The target is a type II toxin-antitoxin system HicB family antitoxin from the Patescibacteria group.

Target sequence: MPRQRIQFNLPVSILKEGKVFVAYSPAIDISTVGETFEEVQQRFEEAANIFFEETIEHQTFEEALLELGWQKENKRLVPPIVISNQTKLFSLSHDAPTPHA

Starting minibinder sequence: MSRRRRRNRRRKRREAQLAVNAALAEGEKTGDPEAVIEEVLQILEHYPPDEEMKPVLLRLMERFLEKMAA

In silico complex, binder last:
Amino acid sequence: MPRQRIQFNLPVSILKEGKVFVAYSPAIDISTVGETFEEVQQRFEEAANIFFEETIEHQTFEEALLELGWQKENKRLVPPIVISNQTKLFSLSHDAPTPHA
Amino acid sequence: MSRRRRRNRRRKRREAQLAVNAALAEGEKTGDPEAVIEEVLQILEHYPPDEEMKPVLLRLMERFLEKMAA
Repeated sequence: MPRQRIQFNLPVSILKEGKVFVAYSPAIDISTVGETFEEVQQRFEEAANIFFEETIEHQTFEEALLELGWQKENKRLVPPIVISNQTKLFSLSHDAPTPHA
Repeated sequence: MSRRRRRNRRRKRREAQLAVNAALAEGEKTGDPEAVIEEVLQILEHYPPDEEMKPVLLRLMERFLEKMAA
């Protein structure tokens, strides 16, 4: 007997901020922090699961997601789709500090 | 609602989420659930989440307490 699950593809970025990792999804506006890459992913999955459980249970799901950029297509909510992920180089010109000789 | 007000709301959500997440992670290491509860409640007073985020953060704390009791 097949089980039906609701599945979503969420954009999630993970940045290293000093010694910690921060995960963020703009699609659900959820952020988590961990000391390792694996930890922050596990915490993000837990928080995201709770978010969907709470918003579905209280039927506030549609309004919250529309504010986050989800679109209604054929009476279904579609998450924001990642088109590009990039790291861009920025260069600034300024006088470099003179080394103490 | 203006774009600036929306961005300020998102910044406050992030601050609350990161602070709560960090408190829960520290509590998992120290094993002191009462201290974690007090810290989380103080965080929520300083960074009051909106009506959609508050139950998420409180349920995260509940899940933490369940893990500590097991």

All structures here are computed and every outcome comes from comparing predicted interfaces, so nothing is measured.

## Step 1: N21A

N21, in the binder's first helix, rests against target T32 and is shortened to alanine. Predicted binding is stronger than for the starting design, and the mutant becomes the reference, the design on which further mutations are made and judged. A21 only grazes target T32, V33 and R43. No substantial new contact explains the gain, though a smaller side chain may spare the cost of burying a polar amide.

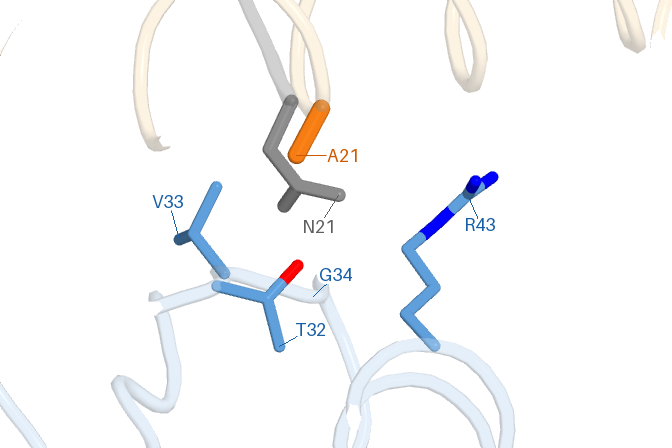
N21A beside target T32, V33 and R43, with the old side chain in gray, the new one in orange and target residues in blue. Only one of the repeated predictions is pictured each time, with dashes for its possible hydrogen bonds; the text counts only contacts that most of the models share.

## Step 2: L18G

L18G removes a helix 1 side chain that lies across the target strand at S31, T32 and V33. The mutant ranks far lower than the reference and is dropped. It cannot be placed reliably on the target, so its contacts are unknown. Glycine probably leaves the strand uncovered and may also loosen the helix.

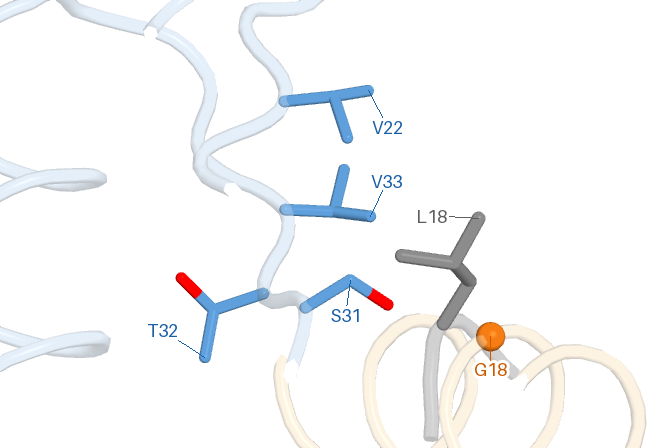
L18G with target V22, S31, T32 and V33.

## Step 3: L18W

The same leucine, in contact with target S31, T32 and V33, is now exchanged for tryptophan. Predicted binding is far weaker, and L18 stays. The modelled complex is again too uncertain for its contacts to be read. A likely explanation is that the large, rigid indole ring does not fit between the binder helix and the target strand.

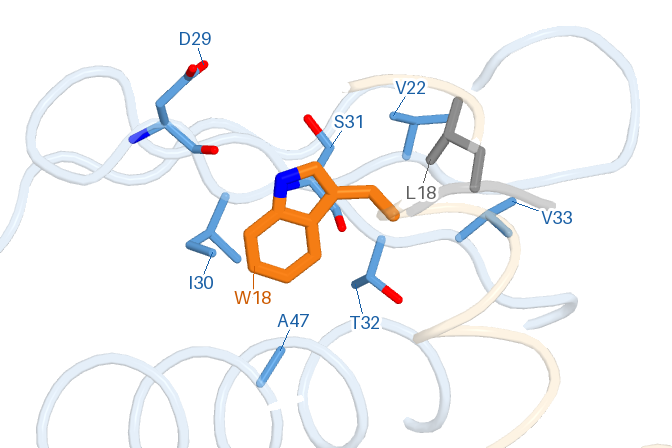
L18W laid onto the reference pose, with target V22, D29 to V33 and A47.

## Step 4: P55R

In binder helix 3, P55 makes only marginal contact with target E54. With arginine in its place the design ranks higher, and P55R joins N21A in the reference. R55 forms a salt bridge with target E54 and leans on H58. Among other shifts, binder E52 moves from target F61 to T55, and binder R59 loses its bridge to E53. The benefit may come from a polar contact with E54, from removing a proline that strains the helix, or from both.

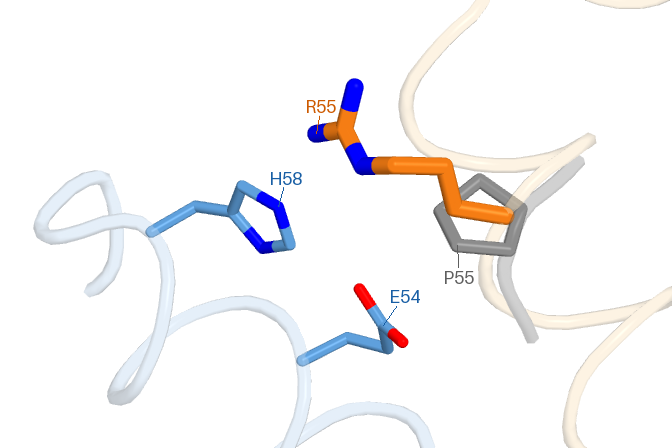
P55R next to target E54 and H58.

## Step 5: R13F

R13F puts an aromatic ring in place of a helix 1 arginine that forms a salt bridge with target D29. Predicted binding weakens, so the arginine is kept. F13 hardly reaches D29. A nonpolar ring offers the carboxylate neither an opposite charge nor a good hydrogen bond donor, which probably accounts for the loss.

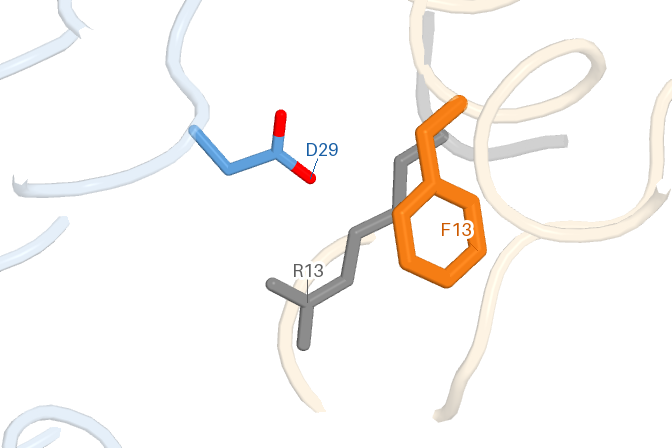
R13F opposite target D29.

## Step 6: K67R

Binder K67, near the end of helix 3, pairs with target E46 and is mutated to arginine. The design ranks higher, and K67R is carried forward. R67 makes the same salt bridge, so the contacts alone do not explain the difference. Its longer reach and broad guanidinium group may meet the carboxylate with better geometry.

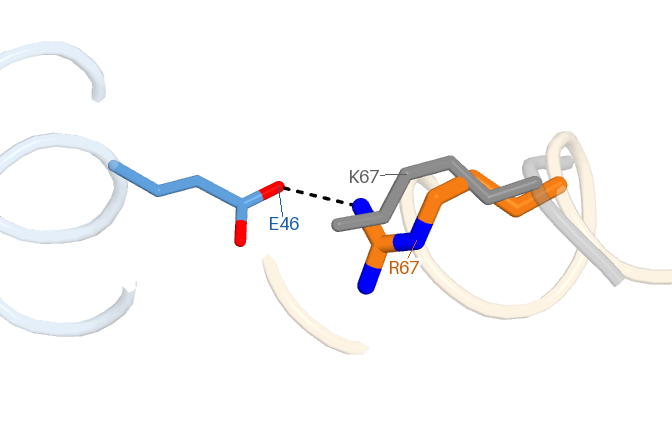
K67R with target E46.

## Step 7: A25I

A25I enlarges a helix 1 residue that only brushes target E39 and R43. Predicted binding is stronger, and the mutation enters the reference. I25 sits against target V33, E35 and R43. Elsewhere, binder A21 eases away from target T32, and binder R67 comes near the similarly charged target R43. The branched, nonpolar side chain appears to fill a space between the target's strand and helix that alanine leaves open.

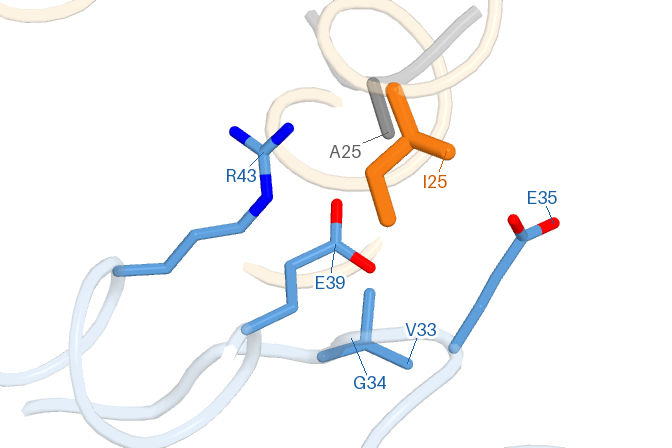
A25I among target V33, G34, E35, E39 and R43.

## Step 8: L60V

L60 in binder helix 3 lies against E46, A47 and I50 of the target helix. Changing it to valine lowers the ranking, and the reference keeps leucine. V60 still meets A47 and I50 but falls short of E46. In helix 1, A21 gains contact with target T32 and V33, while I25 trades target R43 for G34. Valine is probably too short to cover this patch fully.

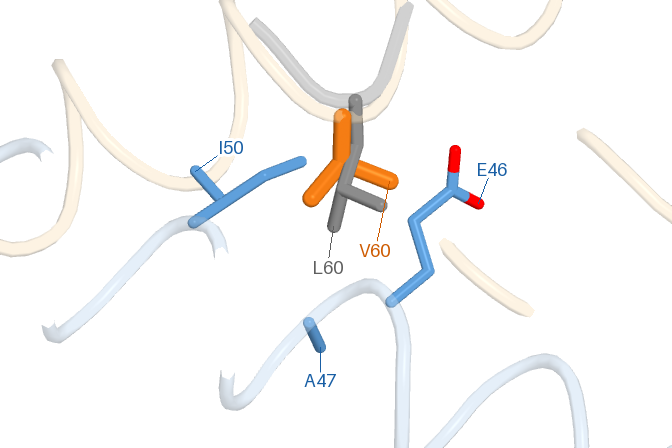
L60V facing target E46, A47 and I50.

## Step 9: I25T

I25T introduces a hydroxyl group where the binder's isoleucine touches target V33, E35 and R43. The result is weaker predicted binding, and the mutation is discarded. T25 keeps E35 and hydrogen bonds to R43, as does the backbone of binder A21. However, its contact with V33 disappears, and binder L60 loses target A47. The new hydrogen bonds apparently do not repay the lost nonpolar packing.

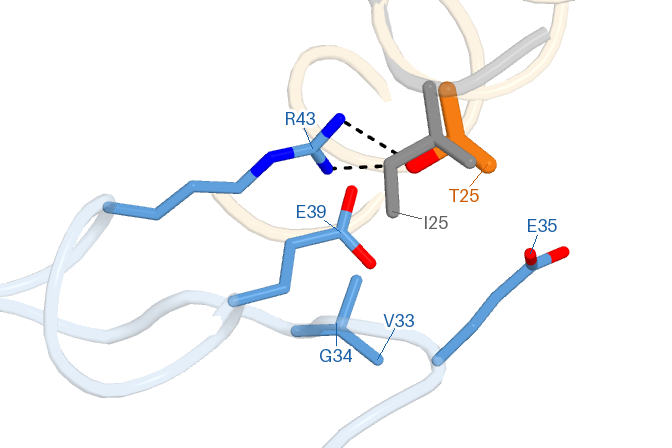
I25T with target V33, E35 and R43 and their neighbors.

## Step 10: R55S

Binder R55, which bridges to target E54 and rests on H58, is replaced by serine. The ranking is essentially unchanged, and R55 remains in the reference. S55 hydrogen bonds to E54 and no longer reaches H58. Neither the positive charge nor the H58 contact therefore seems necessary for the gain over proline.

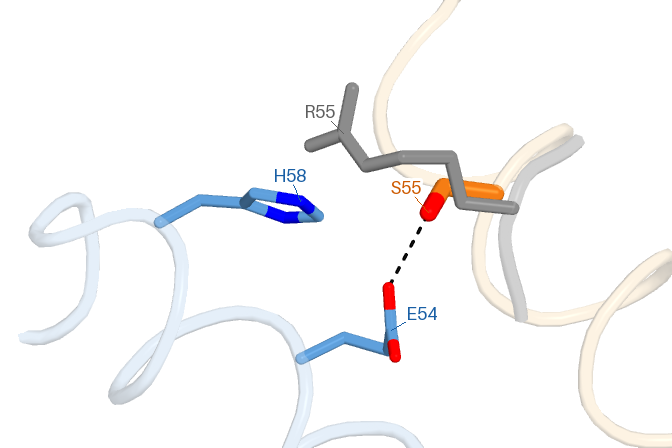
R55S beside target E54 and H58.

## Step 11: Q17E

Q17 in binder helix 1 hydrogen bonds to the backbone of target D29 and S31 and lies against I30 and S31. Its mutation to glutamate ranks lower and is not retained. E17 preserves the packing and the bond to S31 but loses the bond to D29. Binder R13 picks up backbone bonds to target I28 and D29, while binder R59 loses its bridge to E57. Glutamate lacks the amide's hydrogen bond donor and brings negative charge near D29, either of which could explain the decline.

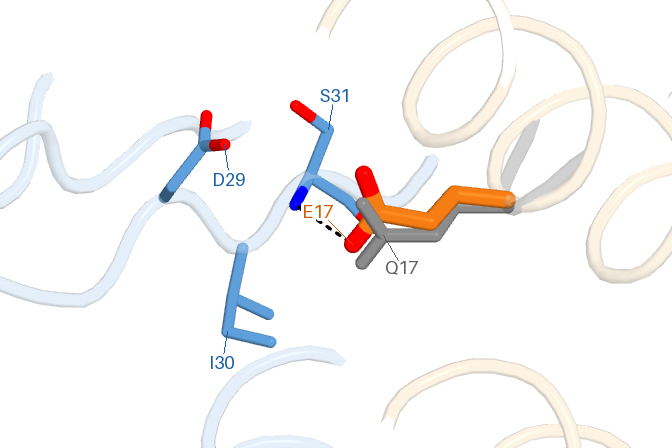
Q17E along target D29, I30 and S31.

## Step 12: L18V

L18V shortens the binder leucine that, in the current reference, covers target S31 and T32. Predicted binding stays about the same, and the reference is left as it is. V18 contacts the same strand at V33 instead. Taken with glycine and tryptophan, this suggests that the position needs a medium-sized aliphatic side chain but allows some freedom in its shape.

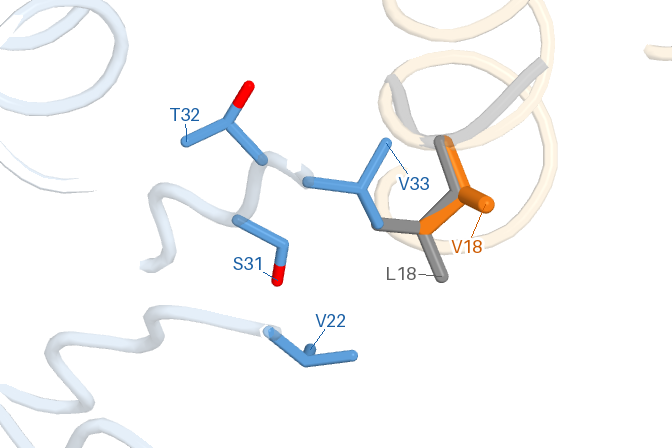
L18V near target V22, S31, T32 and V33.

## Step 13: I25L

Binder I25, set against target V33, E35 and R43, is swapped for its isomer leucine. This design ranks lower, so isoleucine is retained. L25 touches V33, G34 and R43 but not E35, and binder A21 regains target T32. The side chains are equal in size, so shape is the likely cause: a branch next to the backbone may suit this site better than one farther out.

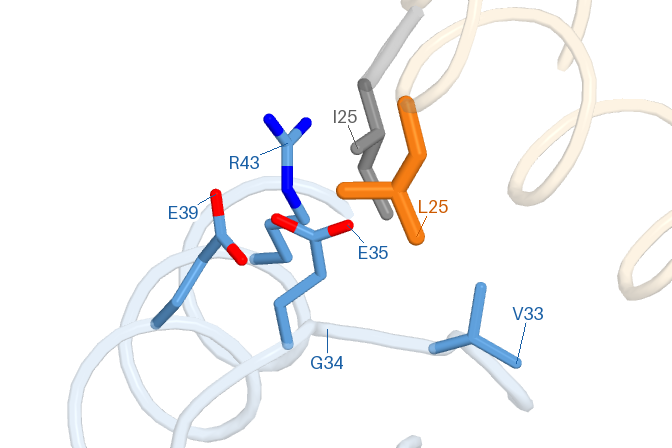
I25L among target V33, G34, E35, E39 and R43.

## Step 14: L60F

L60F places an aromatic ring where the binder's leucine meets target E46, A47 and I50. Predicted binding is much weaker, and the mutation is set aside. F60 touches the same residues, but in helix 1 L18 loses target T32, I25 shifts from R43 to G34, and A21 gains T32 and V33. These changes do not clearly explain so large a drop. The ring may be too bulky for the binder's helices to seat well together on the target.

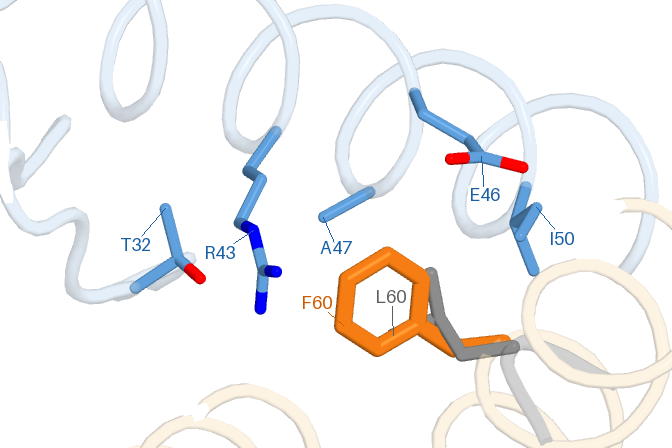
L60F with target T32, R43, E46, A47 and I50.

## Step 15: R55H

Histidine replaces binder R55, the partner of target E54 and H58. The mutant ranks about level with the reference and is not adopted. H55 lies against E54 and hydrogen bonds to it. Arginine, serine and histidine thus perform alike, plausibly because each offers E54 a polar partner and none restricts the backbone as proline does.

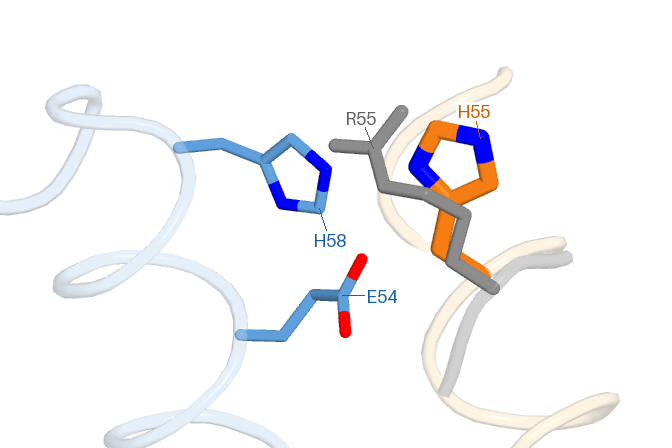
R55H next to target E54 and H58.

## Step 16: R59L

In the reference, R59 of binder helix 3 lies over target I50 and forms salt bridges with E53, E54 and E57. Substituting leucine weakens predicted binding, and R59 stays. L59 touches I50 and E54, but the salt bridges are gone and binder V56 loses contact with E54. This acidic face of the target helix seems to reward a positive charge at position 59 more than nonpolar contact alone.

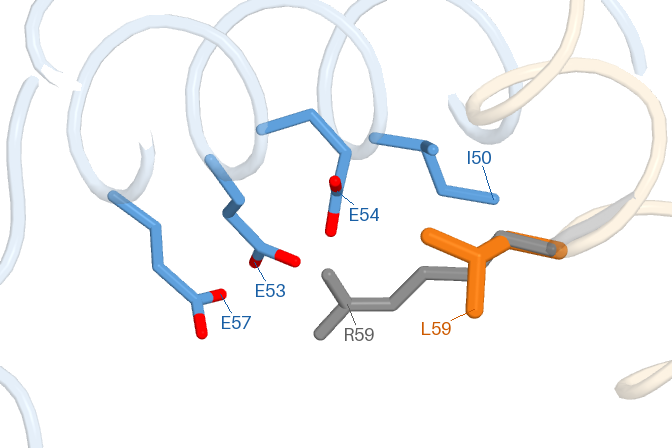
R59L facing target I50, E53, E54 and E57.

## Step 17: I25V

I25V trims one carbon from the binder side chain that meets target V33, E35 and R43. There is no clear change in predicted binding, and the reference keeps I25. V25 holds the same contacts, and binder A21 again reaches target T32. Valine shares isoleucine's branching at the beta carbon and lacks threonine's hydroxyl, which supports the idea that both shape and nonpolar character matter here.

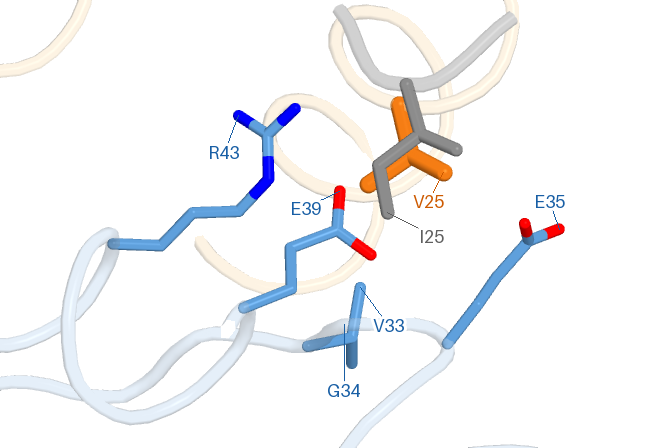
I25V with target V33, G34, E35, E39 and R43.

## Step 18: E28K

E28K reverses the charge of a helix 1 residue that pairs with target R43 but also sits close to the acidic target E39. The mutant ranks far lower, and E28 is kept. K28 makes only glancing contact with E39 and R43, and binder I25 loses its hold on R43. Lysine gains no salt bridge with E39, so it probably just turns an attraction to R43 into a repulsion.

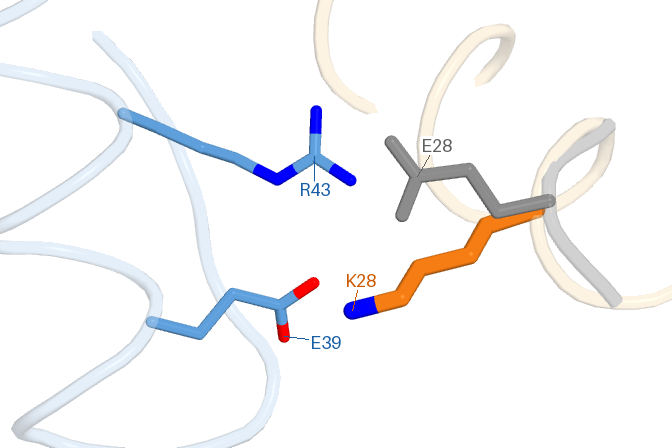
E28K beside target E39 and R43.

## Final design and target preferences

The best design overall is N21A+A25I+P55R+K67R, whose predicted binding is far stronger than that of the starting design.

Final sequence: MSRRRRRNRRRKRREAQLAVAAALIEGEKTGDPEAVIEEVLQILEHYPPDEEMKRVLLRLMERFLERMAA

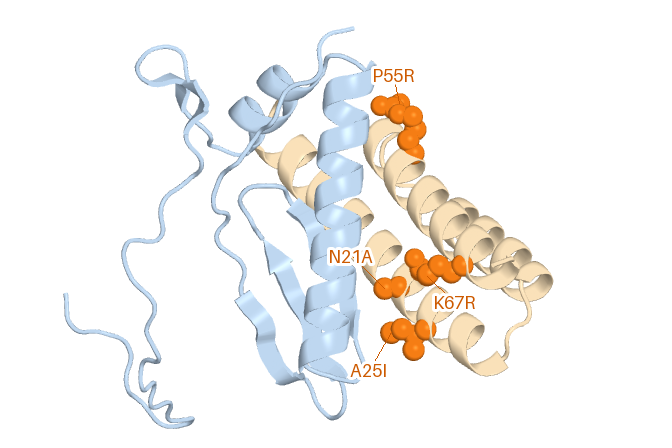
The final complex, with the target in pale blue, the binder in pale orange and the side chains that differ from the start as orange spheres.

The predictions favor a binder that lays helix 1 along the target strand from D29 to G34 and helix 3 against the target helix from E46 to H58. In helix 1, they favor arginine at 13 for target D29, glutamine at 17 for the strand's backbone, and glutamate at 28 for target R43. Between these polar anchors they prefer leucine or valine at 18, alanine over asparagine at 21, and a nonpolar, beta-branched isoleucine or valine at 25.

In helix 3, leucine at 60 is the preferred fit against target A47 and I50. Arginines at 59 and 67 complement the surrounding target glutamates, while position 55 accepts arginine, serine or histidine in place of proline. Binder V56 and R63 also cover target I50 in the model, although no mutation tests them.

The predictions weigh most heavily against glycine or tryptophan at binder position 18, phenylalanine at 60 and lysine at 28. They also disfavor nonpolar replacements for the arginines at 13 and 59, glutamate at 17, threonine or leucine at 25, and valine at 60. Overall, they favor closely sized aliphatic side chains at the center of the interface, bordered by charges opposite to the target's own.